# Fitting a minibinder to an antitoxin's helices and loop

How can one small protein cover a hydrophobic surface while satisfying the polar groups within and around it? That is the problem posed by this site on the Antitoxin Xre/MbcA/ParS-like toxin-binding domain-containing protein. Its helices present aromatic and aliphatic side chains among lysines and an arginine, while a loop mixes nonpolar residues with hydrogen-bonding groups. Burying nonpolar surface is generally favorable, but a polar group stripped of water needs a new partner.

Target sequence: MKPSPFSTVPEMDALEFGYGPSFNARKVAEWMELDKKEVSRISAVAPASVRYDDHIPRAVRDRLEEIGSIANLVAQVFNGDVGKTALWFRASNPMLGDVSPRDMVRLGRHEKLRKSIRSAMASKVQLQTAP

Starting minibinder: MSEEKKEALAIRISFDLAGKQYVSKEMREKYRKEGKEEGISDEETDEYLERYAESLNKLLEELK

In silico complex, binder last:
């Protein structure tokens, strides 16, 4: 990739969720501490339909891919520091209505969260490159 | 000022604090300035920084 890691921020799999056929949906759900009821709500599938094997519903896979992508974006902010990334997702944020980013995911609002992260990263990338 | 800009500011603050895990004088000055651009008072900015830092500290204590 390019020598300037923040000029065109590449999608990285710092949390090792995998891509395409190698995507590990179970690892995303476990990492984000989402139980099957929460995945059911996020994916709009019946709780009994939630599974992470070869028969994973498309909606479950798609939502967990989106969530994993969000987690990897945040991991880039912390230079791959898994601990800081996990801490960030769990901390209540008073400017977001006293919910944590993980709470936003559990409520099915991960698309709004991603938009806010990308907006912050666009400004923060410029700020991060300054001494 | 848009709600998107306030949410972006919220995320930037959270990135800095989760990374540094304390509120520095430089951080306070930076976010007061950015907050003013979004119509947020210095007092409100200080409160956000302090409350978020408290949330981080509570989580870090639970992990010990």
């Amino acid at each position: 990739m390019k020598p300037s890691p923040f000029s065109t921020v590449p999608e990285m799999d710092a949390l090792e969720f995998g891509y395409g056929p190698s995507f590990n949906a179970r690892k995303v759900a476990e990492w984000m501490e989402l139980d099957k009821k929460e995945v059911s709500r996020i994916s709009a599938v019946a709780p009994a339909s939630v599974r992470y094997d070869d028969h994973i519903p498309r909606a479950v896979r798609d939502r967990l891919e989106e969530i994993g992508s969000i987690a990897n974006l945040v991991a880039q902010v912390f230079n791959g520091d898994v601990g800081k990334t996990a801490l960030w997702f769990r901390a209540s944020n008073p400017m977001l209505g006293d919910v944590s980013p993980r709470d936003m995911v559990r409520l099915g609002r991960h698309e709004k969260l991603r938009k806010s992260i990308r907006s912050a990263m666009a400004s923060k990338v410029q700020l991060q490159t300054a001494p | 000022m848009s709600e998107e800009k306030k949410e972006a500011l919220a995320i930037r603050i959270s990135f800095d604090l989760a990374g540094k895990q304390y509120v520095s004088k430089e951080m306070r000055e930076k976010y007061r300035k950015e907050g003013k651009e979004e119509g947020i008072s210095d007092e409100e900015t200080d409160e956000y920084l302090e409350r978020y830092a408290e949330s981080l500290n509570k989580l870090l204590e639970e992990l010990k």

All structures and rankings here are computed predictions of the interface, untested by experiment. Each mutant is compared with the parent sequence, meaning the best design so far, and every mutation is in the binder.

## 1. Gly19→Pro and Leu60→Trp

Together, Gly19→Pro in helix 1 and Leu60→Trp in helix 3 rank lower. Proline rests against target Phe78 and Lys84 but loses glycine's backbone hydrogen bond to that lysine. Tryptophan only grazes target Leu87, against which leucine packs. Either change could be responsible.

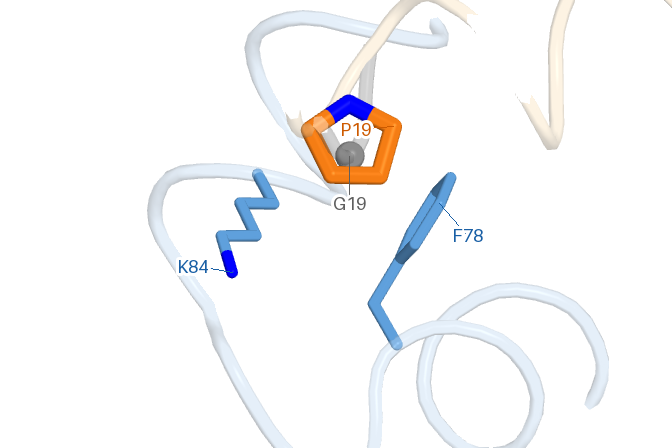
Gly19→Pro beside target Phe78 and Lys84, with the old residue gray, the new one orange and the target's residues blue. Dashes in these pictures mark polar contacts in a single prediction; the text follows the consensus of the predictions, so the two can differ.

## 2. Leu56→His

The Leu56→His mutant ranks far lower. This helix 3 position still touches target Leu87, but the binder loses contacts from Phe15 to target Val74, Ala18 to target Trp88 and Gly19 to target Lys84. A differently shaped side chain here may disturb how helix 1 sits.

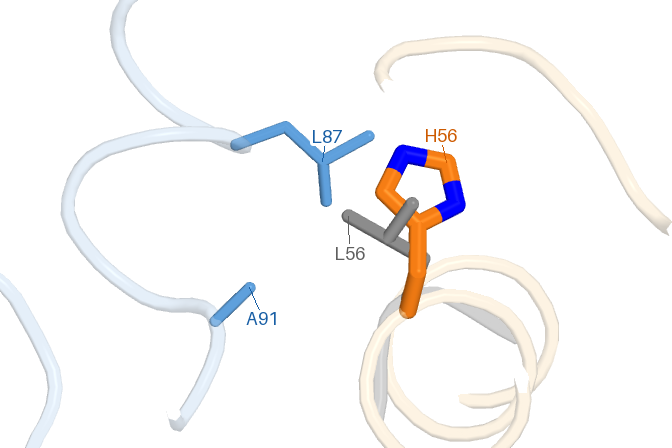
Leu56→His near target Leu87 and Ala91.

## 3. Leu9→Arg

With Leu9→Arg in helix 1, the design ranks lower. Leucine lies against target Met95, whereas arginine finds no stable partner, and binder Arg12, Phe15 and Ala18 also lose some packing. A charged group is probably a poor cover for methionine's nonpolar side chain.

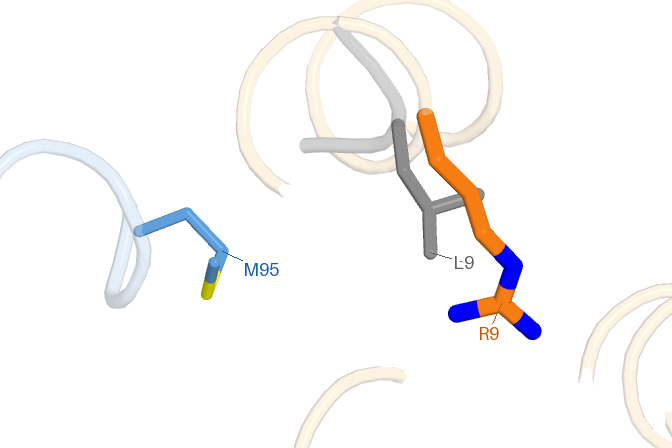
Leu9→Arg beside target Met95.

## 4. Ile13→Tyr

Ile13→Tyr ranks higher and enters the parent sequence. From helix 1, isoleucine reaches only target Met95. Tyrosine keeps that contact while also packing against and hydrogen bonding to target Asn93. Binder Lys6 now reaches target Met95, although Arg12 leaves target Ser123. A ring tipped with a hydroxyl seems well matched to this partly polar loop.

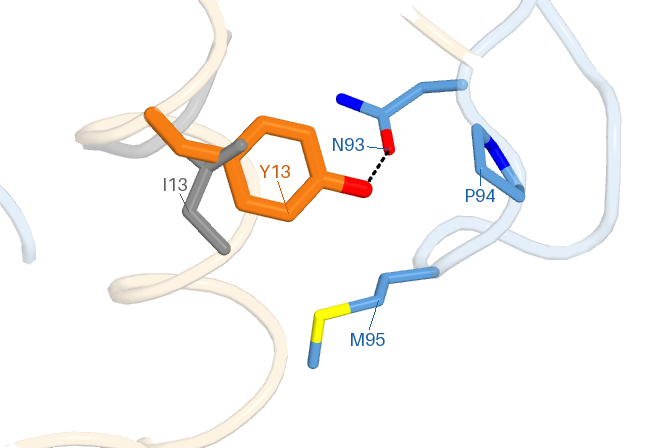
Ile13→Tyr with target Asn93, Pro94 and Met95.

## 5. Leu56→Ile

Leu56→Ile ranks far below the new parent sequence. Leucine now touches target Leu87 and Ala91, but isoleucine keeps only Leu87. Binder Ala18 again leaves target Trp88, and Gly19 loses its hydrogen bond to target Lys84. Since both isomers are hydrophobic, shape is the likely cause: isoleucine branches closer to the backbone.

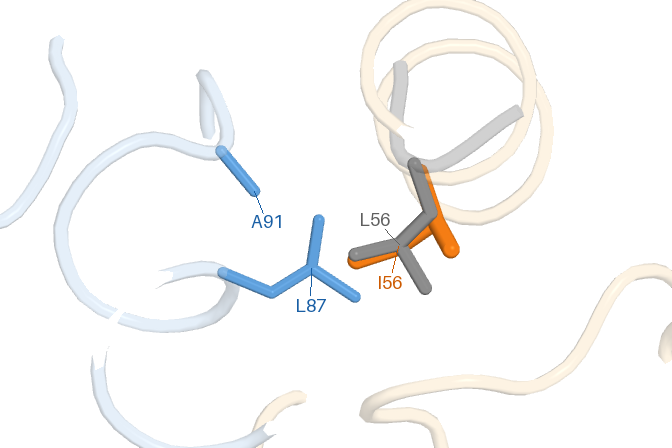
Leu56→Ile next to target Leu87 and Ala91.

## 6. Ile11→Tyr and Leu59→Glu

The mutant combining Ile11→Tyr and Leu59→Glu ranks higher, and both mutations carry forward. In helix 1, Tyr11 retains target Trp88 and Ser116 while exchanging Ile117 and Ala120 for Leu96 and Leu113. In helix 3, Glu59 gives up target Leu87 and Ala91 but stays against Arg90, where its negative charge adds a salt bridge. Another forms between binder Asp16 and target Lys124. Aromatic packing and charge pairing could each help, and their effects cannot be separated here.

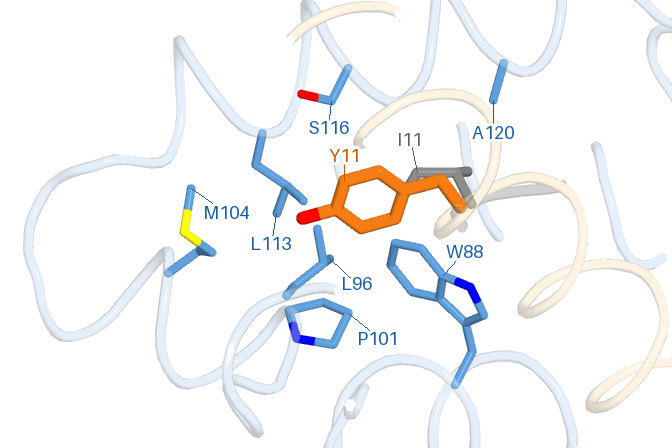
Ile11→Tyr among target Trp88, Leu96, Leu113, Ser116 and their neighbors.

## 7. Glu62→Asn

Glu62→Asn leaves the ranking essentially unchanged and is not adopted. Either side chain at this helix 3 position merely brushes target Arg90, so removing the charge presumably sacrifices little.

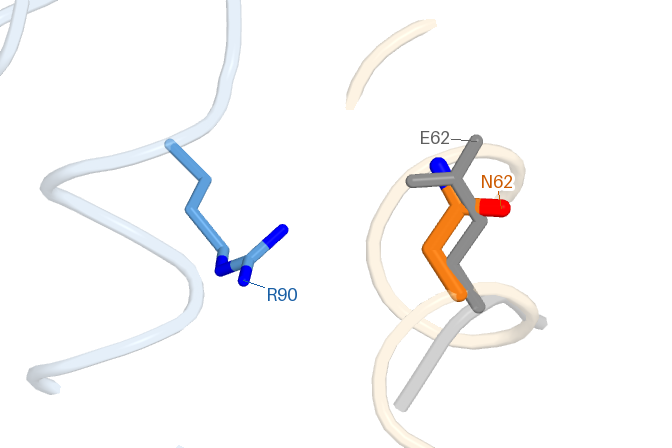
Glu62→Asn near target Arg90.

## 8. Leu56→Ile

Made in the current parent sequence, Leu56→Ile ranks about level, and leucine stays. This time isoleucine holds both target Leu87 and Ala91, the contacts of binder Ala18 and Gly19 survive, and Tyr13 adds a hydrogen bond to the backbone of target Met95. The intervening mutations apparently let the interface accommodate it, so a substitution's cost can depend on its background.

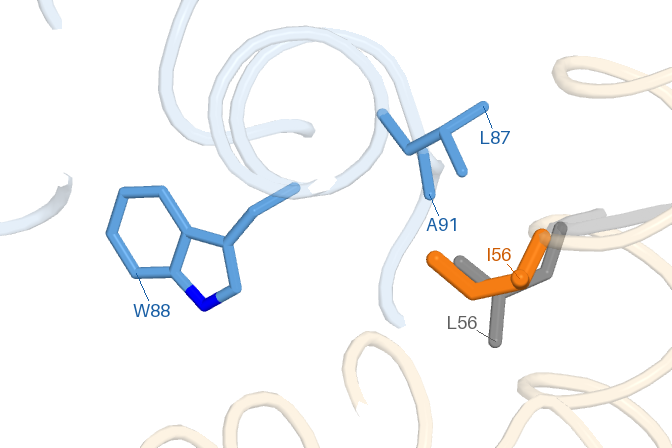
Leu56→Ile with target Leu87, Trp88 and Ala91.

## 9. Ser14→Met

A lower rank follows Ser14→Met in helix 1. Serine hydrogen bonds to target Trp88, while methionine instead packs against target Trp88, Asn93 and Pro101. Binder Ala10 loses its backbone hydrogen bond to target Asn93, and Asp16 its salt bridge to target Lys124. The extra bulk apparently cannot repay those polar losses.

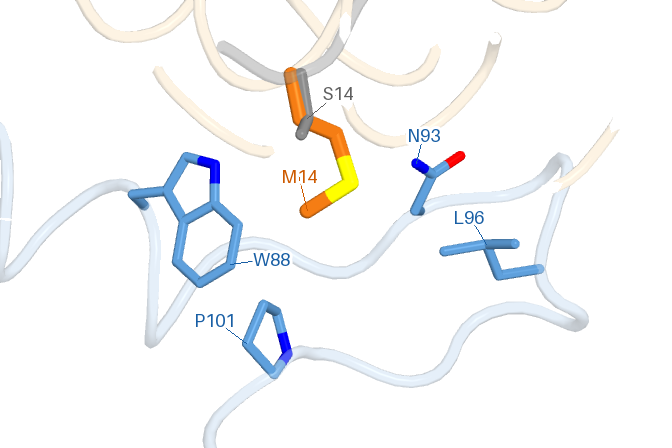
Ser14→Met among target Trp88, Asn93, Leu96 and Pro101.

## 10. Ala8→Glu and Phe15→Met

Ala8→Glu with Phe15→Met, both in helix 1, ranks about the same, and neither is kept. Alanine hardly meets the target, whereas glutamate hydrogen bonds to its Ser123. Methionine preserves phenylalanine's contacts with target Val77, Trp88, Ile117 and Ala120 but misses Phe78. A gain may offset a loss, or both may matter little.

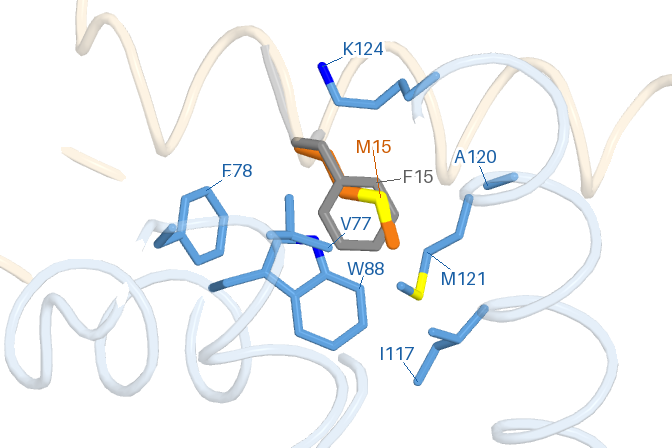
Phe15→Met facing target Val77, Phe78, Trp88, Ile117 and Ala120.

## 11. Lys20→Ser

The ranking holds steady with Lys20→Ser, so the parent sequence stands. Neither residue, at the end of helix 1, makes lasting contact with the target, which probably explains the tolerance.

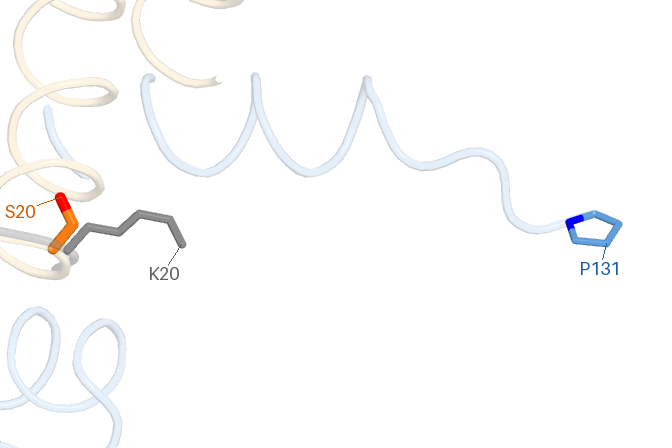
Lys20→Ser shown with target Pro131.

## 12. Ile40→Val and Tyr52→Leu

Pairing Ile40→Val in a binder loop with Tyr52→Leu in helix 3 ranks far lower. The shorter valine no longer reaches target Met95. Leucine keeps target Asn93 and Pro94 but loses Ala91 and Ser92, and binder Tyr13 also parts from Asn93. Both mutations reduce coverage of the target loop, so neither can be singled out.

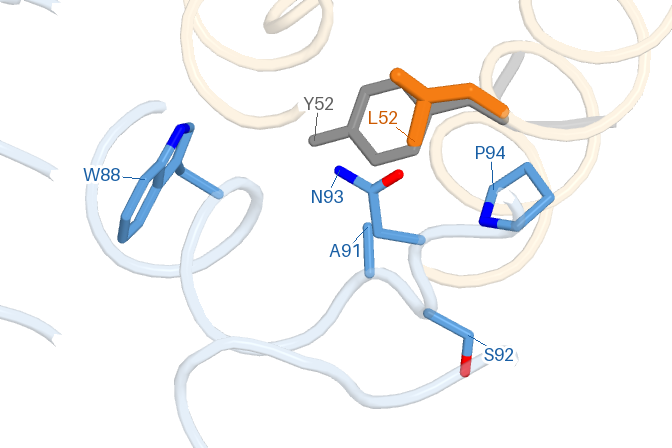
Tyr52→Leu beside target Trp88 and the loop from Ala91 to Pro94.

## 13. Tyr13→Phe and Tyr48→Leu

The mutant carrying Tyr13→Phe and Tyr48→Leu ranks much lower. Phe13 still touches target Met95 but loses both the hydrogen bond and the packing with Asn93. In helix 3, Leu48 retains target Pro94 and Met95. The missing hydroxyl at position 13 is a plausible cause, though the smaller residue at 48 may contribute.

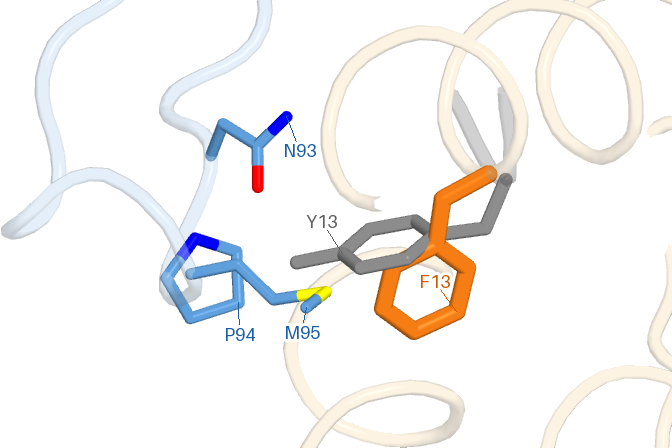
Tyr13→Phe against target Asn93, Pro94 and Met95.

## 14. Gln21→Tyr

Gln21→Tyr, in the loop after helix 1, ranks lower. Glutamine only skims target Lys84 and Leu87, whereas tyrosine settles against Leu87, as does binder Leu60. These added contacts do not explain the decline.

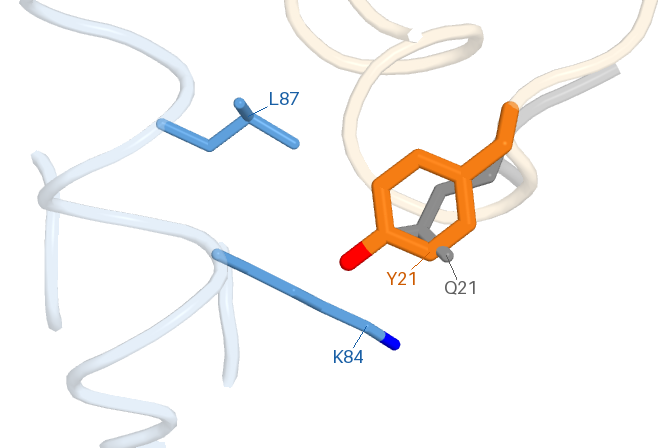
Gln21→Tyr near target Lys84 and Leu87.

## 15. Ala18→Pro

Introducing Ala18→Pro lowers the rank. Proline keeps target Phe78 but trades Trp88 for Lys84, and binder Gly19 loses its backbone hydrogen bond to that lysine. With its constrained ring and no amide hydrogen, proline may distort the end of helix 1.

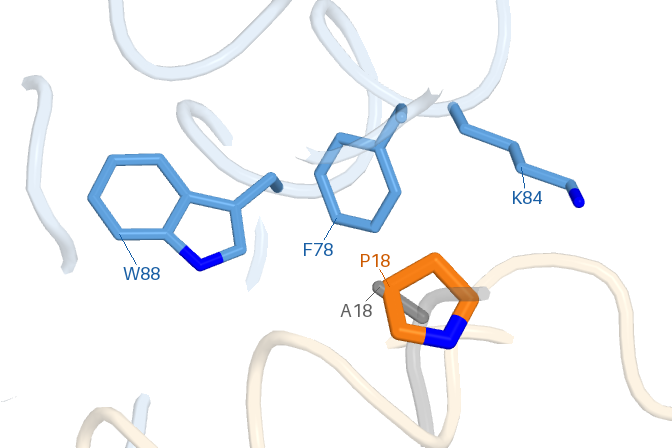
Ala18→Pro with target Phe78, Lys84 and Trp88.

## 16. Ala10→Asp

Ala10→Asp ranks far lower. In helix 1, alanine nestles against target Met95 and Leu96 while its backbone hydrogen bonds to Asn93. The mutant cannot be placed reliably on the target, so its contacts are unknown. A larger, charged group probably fits poorly against this nonpolar patch.

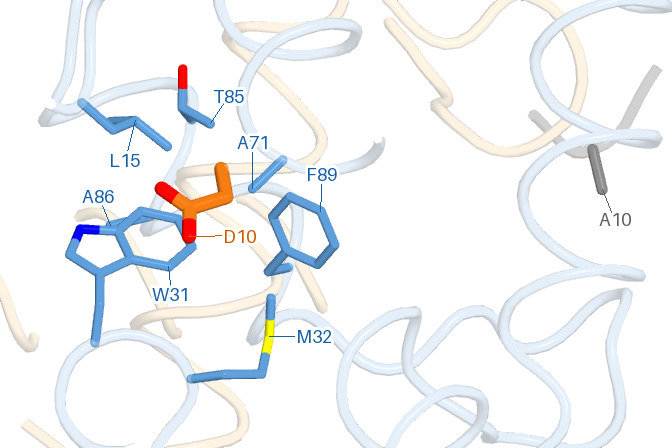
Ala10→Asp overlaid on the parent sequence's pose, with target residues including Thr85, Ala86 and Phe89.

## 17. Tyr52→Gln

With Tyr52→Gln, the mutant ranks lower. Glutamine hydrogen bonds to target Asn93 and the backbone of Ser92, but loses tyrosine's packing against Ala91 and Ser92. Binder Tyr13 separates from target Asn93, and Asp16 from target Lys124. As the leucine mutant also suggests, the ring at 52 may both cover the loop and help Tyr13 engage it.

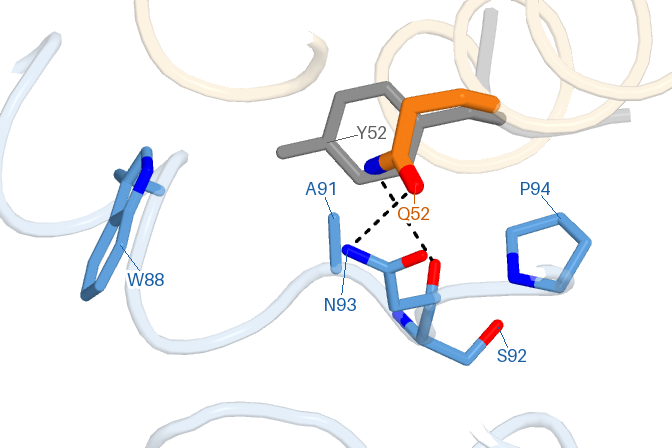
Tyr52→Gln beside target Trp88, Ala91, Ser92, Asn93 and Pro94.

## What this target asks of a binder

The best design carries Ile11→Tyr, Ile13→Tyr and Leu59→Glu. It ranks far higher than the start, and its interface is predicted with confidence.

Final sequence: MSEEKKEALAYRYSFDLAGKQYVSKEMREKYRKEGKEEGISDEETDEYLERYAESLNKELEELK

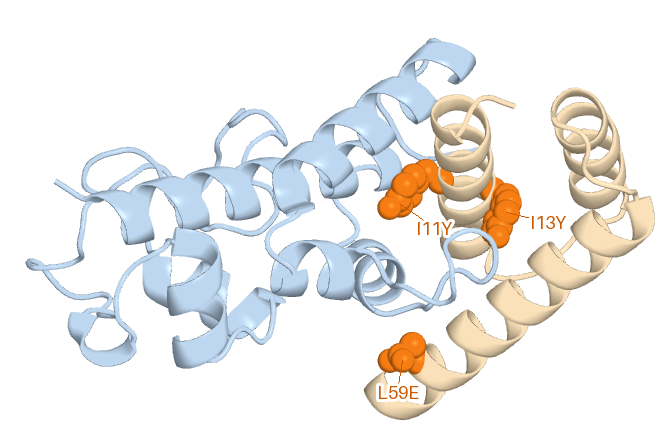
The final complex, with the target pale blue, the binder pale orange and its changed side chains, Tyr11, Tyr13 and Glu59, as orange spheres.

The predictions favor a binder that holds the target loop with helices 1 and 3. Binder Tyr13 has the clearest support, supplying a ring and a hydrogen bond to target Asn93. Around it, the binder does best with a nonpolar Leu9, a small Ala10 and an aromatic Tyr52. Its Ile40 and Tyr48 also cover target Met95, though their separate contributions are unresolved.

Against the target's helices, the favored binder has large hydrophobic or aromatic side chains at 11 and 15, a small hydrogen-bonding Ser14 facing target Trp88, and Ala18 and Gly19 preserving the backbone bond to target Lys84. Leucine is the dependable choice at binder position 56, and Glu59, favored in combination with Tyr11, complements target Arg90.

The predictions argue against charge at binder positions 9 and 10, bulk at 14, proline near the end of helix 1, tyrosine at 21 and histidine at 56. They also discourage gaining new contacts at the expense of the existing hydrogen bonds to target Lys84, Trp88 and Asn93.